The target was jmjC domain-containing protein 8-like from Saccostrea cucullata.

Target sequence, possibly a single domain: MTLHYKFQDGVDDSIFFLGASSSGVSFHKHADAWNRVIYGQKRWFLFPSTHTPPGGVYPGFTQMEWYDRIYPSLSGEDLPMECVQEAGEILYLPEGTYHGTINLGDTVAIGIQKKEASIETEKLFYK

Starting binder sequence: SRKEIVLAAIEKFVEELIPEPRSLEEIAEAVLEFLEKFENDGIVRIKIRKNGDQIEITIRVID

Backbone model:
Amino acid sequence: MTLHYKFQDGVDDSIFFLGASSSGVSFHKHADAWNRVIYGQKRWFLFPSTHTPPGGVYPGFTQMEWYDRIYPSLSGEDLPMECVQEAGEILYLPEGTYHGTINLGDTVAIGIQKKEASIETEKLFYK
Amino acid sequence: SRKEIVLAAIEKFVEELIPEPRSLEEIAEAVLEFLEKFENDGIVRIKIRKNGDQIEITIRVID
């Protein structure tokens, strides 16, 4: 399968997320997004936009590694907000919220992530 | 909207897959096969990537 397309400024993308148990995405932030788990469960770790996650953003290690190595040493104001998203539930992420995820079992989710306006500095593909 | 209709169809398709045991690879293949019709008709554009250690299928609805 060959996939090529162009992102337009301000156009939302829909994304299917598929991951095995313990998979996920490391801490990062972006524009407004929502996420619905269709199958499985997704654990979320959240920090407000004013509090950079301990261990850093896109730190080059997995969220599970963060959970194993950094999370146990956190206390007080460095503790994340947490939830476990069940199948059928929708989570809304306001712009700028730092977040990382860990899937509990095989997990399938769908979300919309608003794309910020940009100068076209990324690769452009036409089909 | 066209976007809402397409997303609802895709979500319904995936929900109908889940009652049967399937691997994540089988689910991904089924979703891509379903979306191929929309892509061939110019209704969506599709991008696949690995982000961290999970699979992302990005779908852009063409208005």

All complexes were computed models, and the binding outcomes drawn from them were predictions rather than measurements.

Once isoleucine 10 to tryptophan was introduced, the binder was predicted to be neither tighter nor weaker. Ile10, in the first helix, had rested against target Phe16, and the larger ring also reached target Ile110. However, the binder shifted. Its Ile27 gained contact with target Phe16, while its Leu7, Glu11 and Val14 parted from target Ile112, Arg36 and Phe16, respectively. Gains and losses may have cancelled, and the starting design was kept.

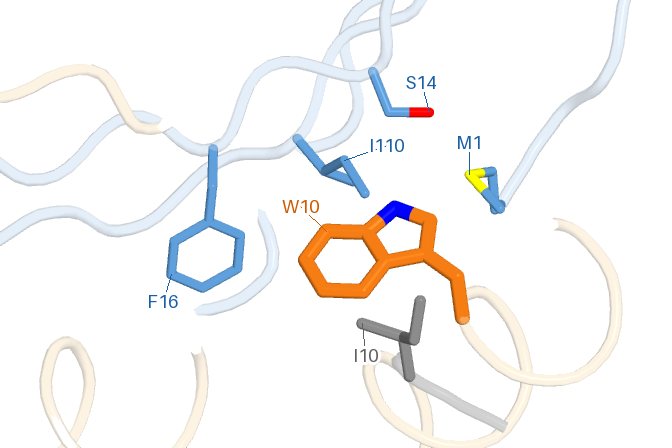
Isoleucine 10 to tryptophan, with the old side chain in gray, the new one in orange, and target residues including Phe16 and Ile110 in blue. Each close-up shows one of several predicted models, with close polar atoms joined by dashes; the text goes by what most predictions agree on, which may be fewer bonds.

Mutating glutamate 15 to tyrosine gave no shift in predicted binding. This first-helix position exchanged a salt bridge with target Arg36 for packing against target Ile38, apparently an even trade of charge pairing for nonpolar contact. Glu15 stayed.

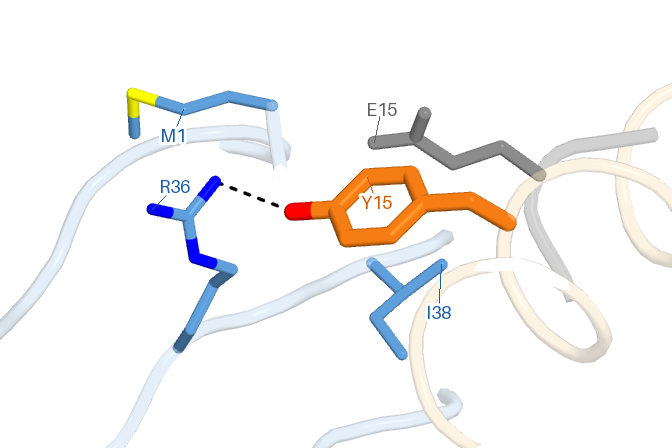
Glutamate 15 to tyrosine, beside target Arg36 and Ile38.

The arginine 45 to leucine variant showed far poorer predicted binding and was dropped. Arg45, in the binder's first strand, had made no consistent contact with the target, yet with leucine there the binder could not be placed reliably. The contacts did not explain the loss.

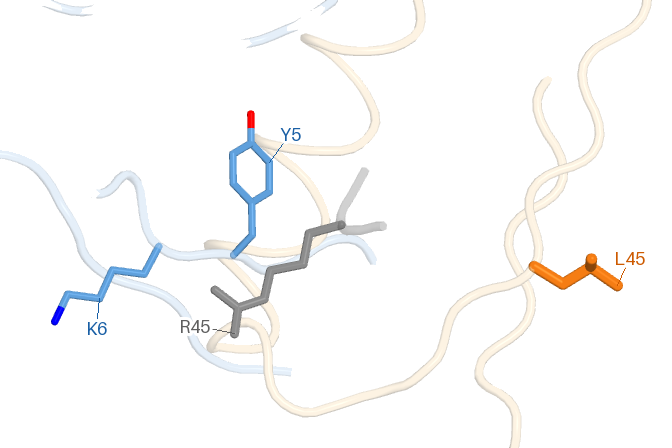
Arginine 45 to leucine, overlaid on the earlier pose near target Tyr5 and Lys6.

The isoleucine 59 to arginine variant was predicted to lose a great deal of affinity. Ile59, in the binder's second strand, had formed a backbone hydrogen bond with target Ser14 and lain against both that residue and target Phe16. With arginine, no dependable binding arrangement emerged. A long, charged side chain probably fitted badly beside the aromatic ring where the two strands paired, and Ile59 was retained.

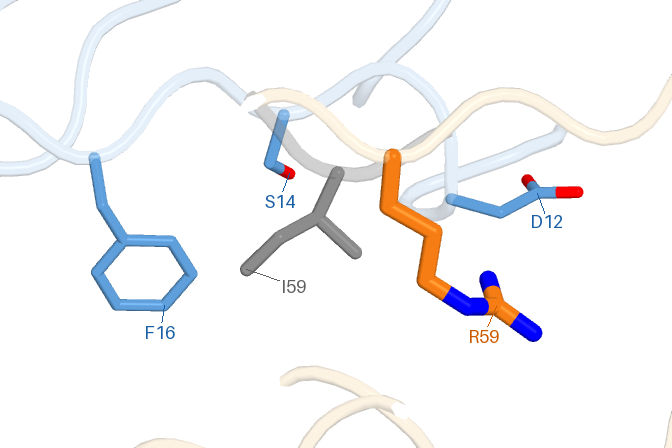
Isoleucine 59 to arginine, with target Asp12, Ser14 and Phe16.

With glutamate 39 changed to serine, the modelled binder became neither tighter nor weaker. Neither side chain at this second-helix position engaged the target steadily. The binder moved, and its Arg60 no longer sat near the like charge of target Lys115, but this brought no clear benefit. The starting sequence remained the best design so far.

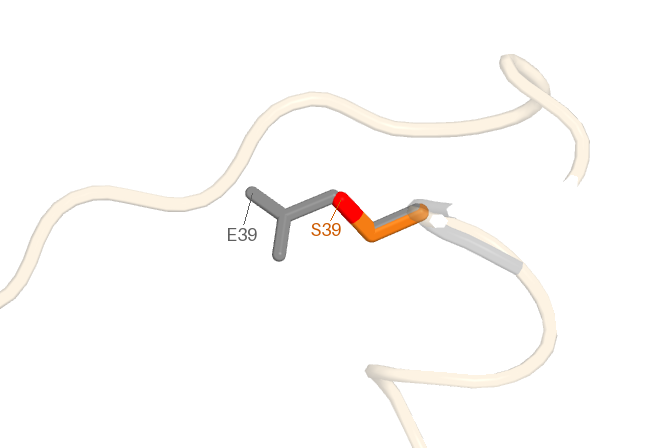
Glutamate 39 to serine, with the old binder overlaid on the new pose and no target residue near enough to draw.

Introducing isoleucine 10 to leucine brought an improvement in predicted binding. Ile10 had leaned on target Phe16, whereas leucine only grazed target Phe16 and Ile110. Elsewhere, binder Ala28 met target Leu18, and binder Arg60 settled against target Asp13 and away from target Lys115. Since tryptophan had added direct contact here without helping, the gain may have come from how leucine's shape let the rest of the binder sit. This variant became the best design so far.

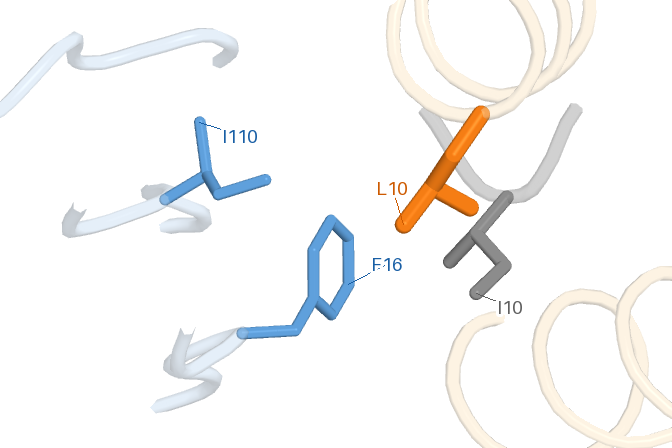
Isoleucine 10 to leucine, next to target Phe16 and Ile110.

The lysine 47 to glutamate variant showed poorer computed binding than the Leu10 design. Lys47, in the first strand, had lain against target Phe7. Glutamate found no lasting partner, and binder Arg60 lost its packing against target Asp13. Lysine's longer chain and positive charge plausibly suited an aromatic neighbour better than a carboxylate did, and it was kept.

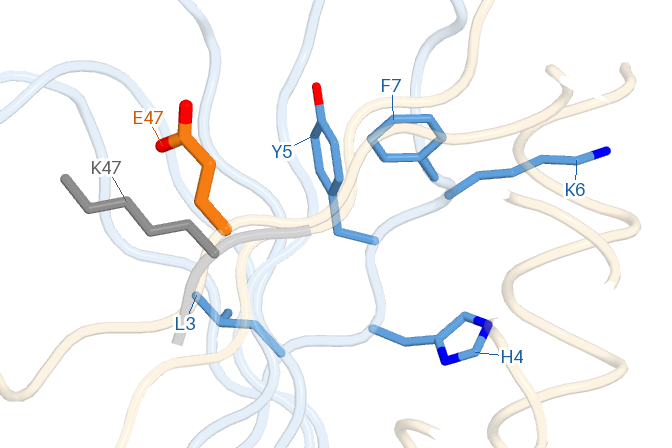
Lysine 47 to glutamate, alongside target Leu3 through Phe7.

The arginine 49 to methionine variant lost predicted affinity and was set aside. Arg49, also in the first strand, had touched target His4, while methionine held no stable contact. Arginine's reach, or its flat, charged end group, may have been needed to meet the histidine ring.

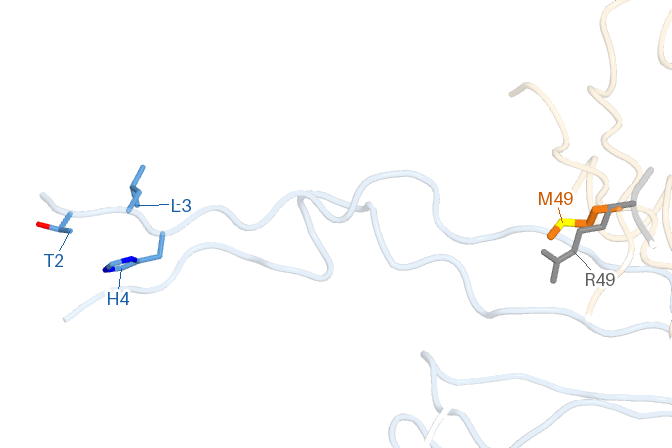
Arginine 49 to methionine, with target Thr2, Leu3 and His4.

Once arginine 49 to leucine was introduced, the binder became far weaker in the prediction. Where arginine had reached target His4, leucine left the placement of the whole binder uncertain. Both nonpolar replacements had removed a positive charge, and the shorter, branched leucine was perhaps even less able than flexible methionine to stand in for it. Arg49 stayed.

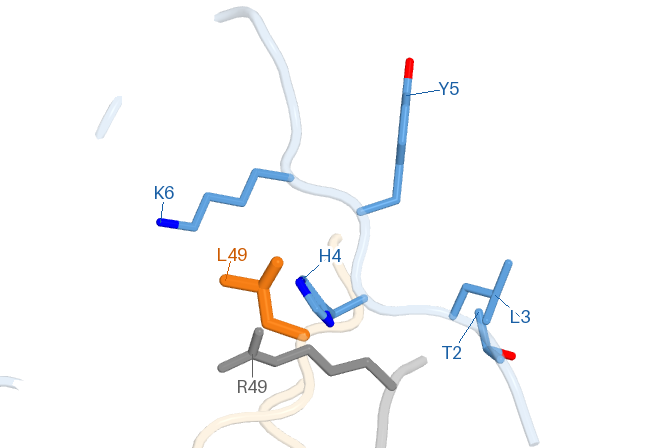
Arginine 49 to leucine, overlaid on the earlier pose beside target Thr2 through Lys6.

Changing glutamine 54 to glutamate produced a decline in predicted binding. Gln54, in the second strand, had sat against target Phe17 and Gly19 and hydrogen-bonded to target Asn103. Glutamate kept that bond, moved its packing to target Gly24 and formed a salt bridge with target Lys42, while binder Arg60 again approached target Lys115. The new ion pair seemingly did not repay the altered packing and the cost of drawing a charge out of water. The mutation was discarded.

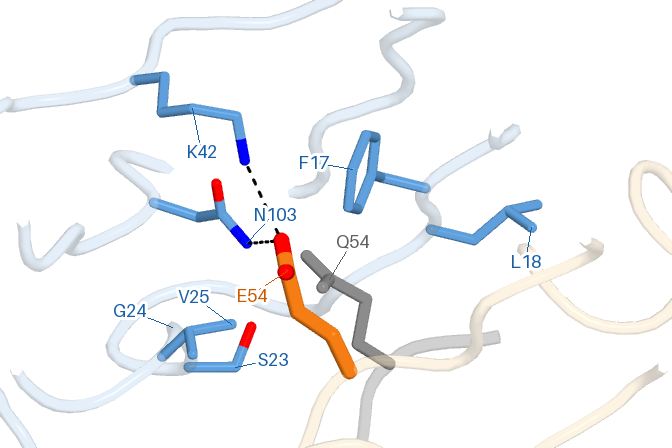
Glutamine 54 to glutamate, among target Phe17, Gly24, Lys42 and Asn103.

The leucine 24 to serine variant showed poorer modelled binding. Leu24, in the second helix, had covered target Leu18, Gly19, Ala20 and Asp106. Serine still touched the first two and formed hydrogen bonds with the others. Binder Leu10 and Ile27 gained contact with target Phe16 and Val108, respectively, but binder Leu7 left target Ile112 and binder Ile57 left target Phe16. Hydrogen bonds that competed with water were probably worth less here than leucine's nonpolar bulk, and Leu24 was kept.

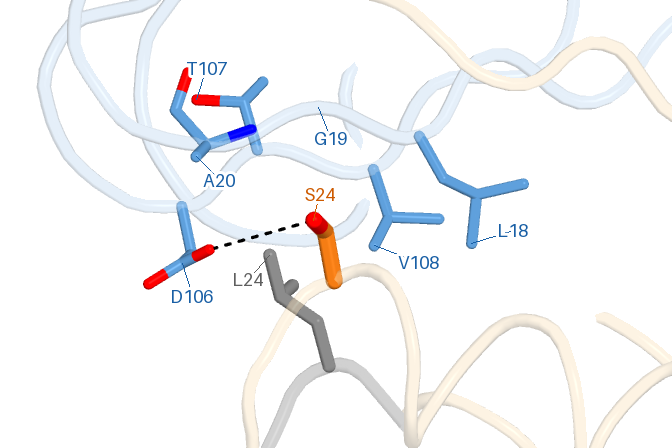
Leucine 24 to serine, with target Leu18, Gly19, Ala20 and Asp106.

The valine 61 to tyrosine variant was predicted to gain affinity. Val61, in the second strand, had lacked a steady partner, whereas tyrosine lay against target Ser14 and hydrogen-bonded to it. The binder shifted, gaining a salt bridge from its Arg60 to target Glu122. It lost a hydrogen bond from its Lys3 to the backbone of target Asp12, and its Leu7 left target Ser14. Tyrosine's length and polar tip likely let it use a surface beyond valine's reach. Tyr61 joined Leu10 in the best design so far.

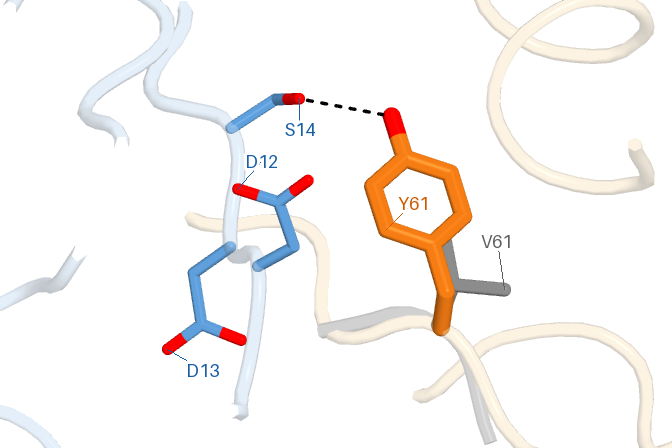
Valine 61 to tyrosine, near target Asp12, Asp13 and Ser14.

With glutamate 56 mutated to isoleucine, the binder was predicted to become weaker. Glu56, in the second strand, had stretched along target Ile15 and Phe17, but isoleucine only brushed those residues and target Phe16. Binder Asp53 and Gln54 rearranged their contacts, and the salt bridge from binder Arg60 to target Glu122 disappeared. Reach and flexibility seemed to matter more than matching nonpolar neighbours, and Glu56 remained.

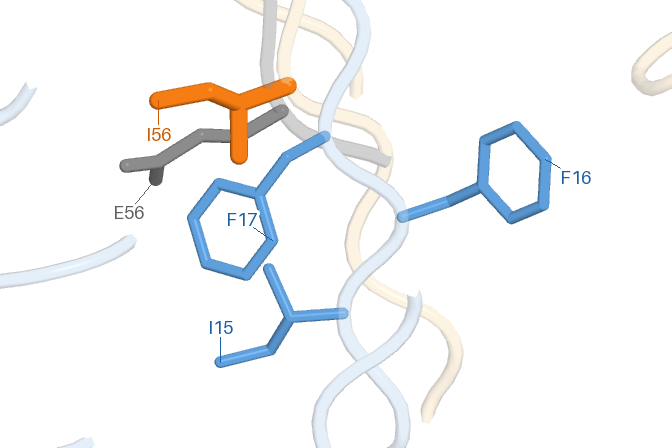
Glutamate 56 to isoleucine, beside target Ile15, Phe16 and Phe17.

Introducing glutamate 11 to isoleucine gave an improvement in computed binding. In the best design so far, Glu11 of the first helix had rested on target Ile110, without its original salt bridge to target Arg36. Isoleucine lay against Arg36 instead. Arginine has a hydrocarbon stem as well as a charged tip, so a nonpolar side chain may have served better than an unpaired charge. Ile11 was carried forward with Leu10 and Tyr61.

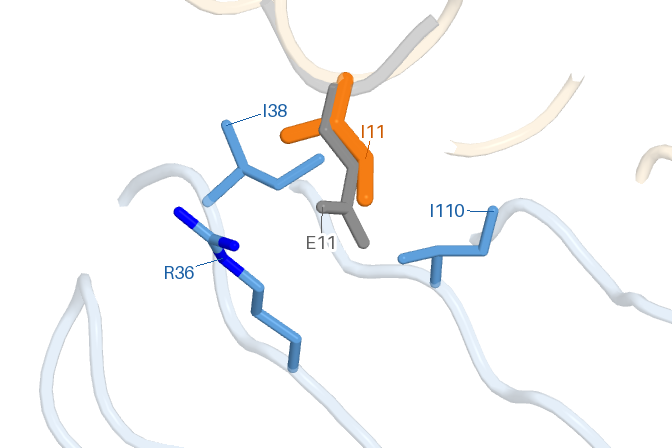
Glutamate 11 to isoleucine, with target Arg36, Ile38 and Ile110.

The valine 31 to leucine variant showed poorer predicted binding. Both side chains met target Phe16 from the second helix, but the surrounding contacts changed. Binder Thr58 and Ile59 gained target Ile15 and Phe16, while binder Ala28, Ile57 and Arg60 lost target Leu18, Phe16 and Val11, respectively. The extra carbon may have crowded an already filled space, and Val31 was retained.

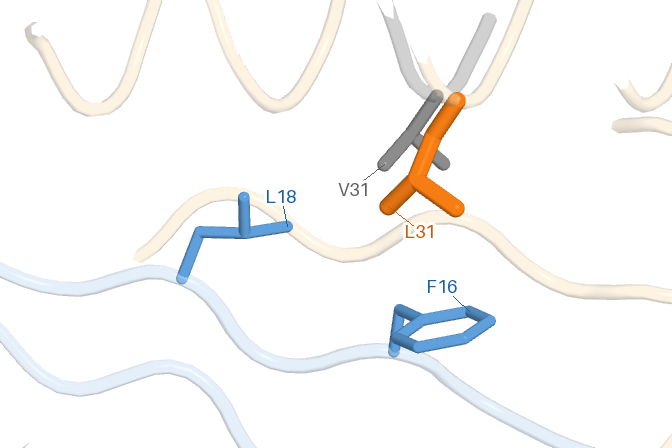
Valine 31 to leucine, next to target Phe16 and Leu18.

The asparagine 51 to serine variant lost affinity in the model. Asn51, in the first strand, had hydrogen-bonded to the backbone of target Gly24, and serine made no persistent contact. Although also polar, it was probably too short to span the gap. Asn51 stayed.

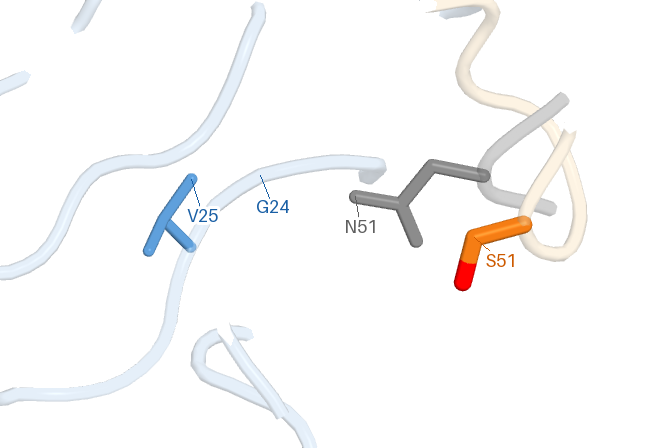
Asparagine 51 to serine, near target Gly24 and Val25.

Once isoleucine 11 to valine was introduced, the binder was predicted to be weaker. Isoleucine had rested against target Arg36, whereas valine only skimmed target Arg36 and Ile38, and binder Arg60 lost contact with target Val11. Together with the glutamate result, this suggested that the position needed sufficient length as well as nonpolar character. Ile11 was kept.

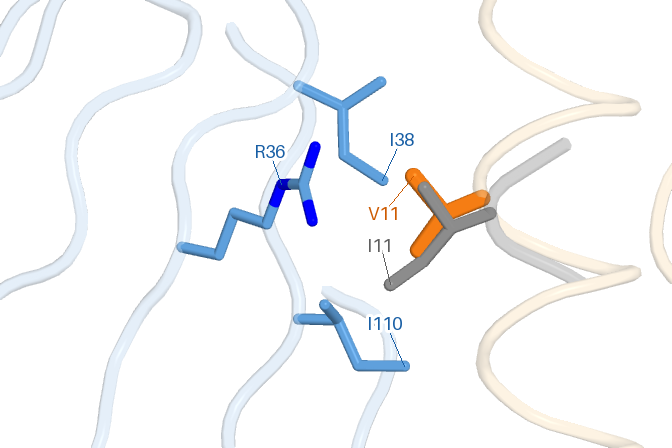
Isoleucine 11 to valine, with target Arg36, Ile38 and Ile110.

The best design overall combined isoleucine 10 to leucine, glutamate 11 to isoleucine and valine 61 to tyrosine. It was predicted to bind far better than the start, and its interface was modelled with confidence.

Final binder sequence: SRKEIVLAALIKFVEELIPEPRSLEEIAEAVLEFLEKFENDGIVRIKIRKNGDQIEITIRYID

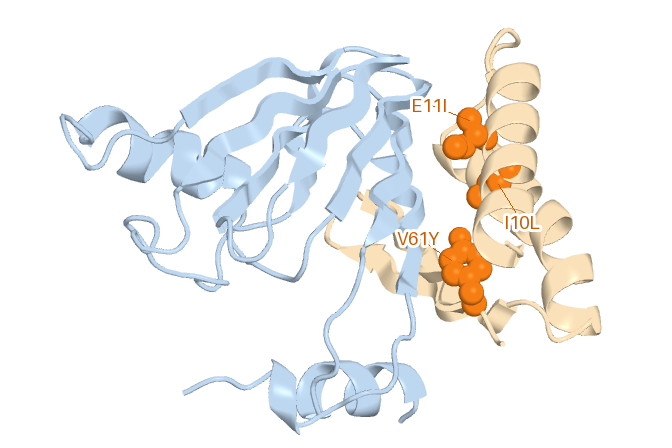
The final complex, with the target in pale blue, the binder in pale orange, and binder Leu10, Ile11 and Tyr61 as orange spheres.

The predictions favored a binder that paired a strand with the target, joining the backbones of binder Ile55, Ile57 and Ile59 to target Leu18, Phe16 and Ser14. Its helices covered the adjoining surface with nonpolar side chains. Binder Leu24, Ile27 and Ala28 gathered around target Leu18, binder Val14 and Val31 met target Phe16, and binder Leu7 lay on target Ile110 and Ile112. Fit appeared to count for more than bulk: among the residues tried, the models preferred leucine at binder positions 10 and 24, isoleucine at 11 and valine at 31.

Around that core, the predictions favored polar side chains long enough to reach their partners. Binder Asn51, Gln54 and Tyr61 hydrogen-bonded to target Gly24, Asn103 and Ser14, and binder Glu56 lay along target Phe17. Binder Lys3, Glu15 and Arg60 formed salt bridges with target Asp12, Arg36 and Asp13, although tyrosine served about as well at 15 and the other two were never mutated. The binder changes to avoid, by these predictions, were arginine at 59, glutamate at 47 or 54, nonpolar replacements for Arg45, Arg49 or Glu56, a larger residue at 31, and shorter ones at 11, 24 or 51. An added hydrogen bond or salt bridge was not enough to improve predicted binding when it came at the expense of that residue's existing packing.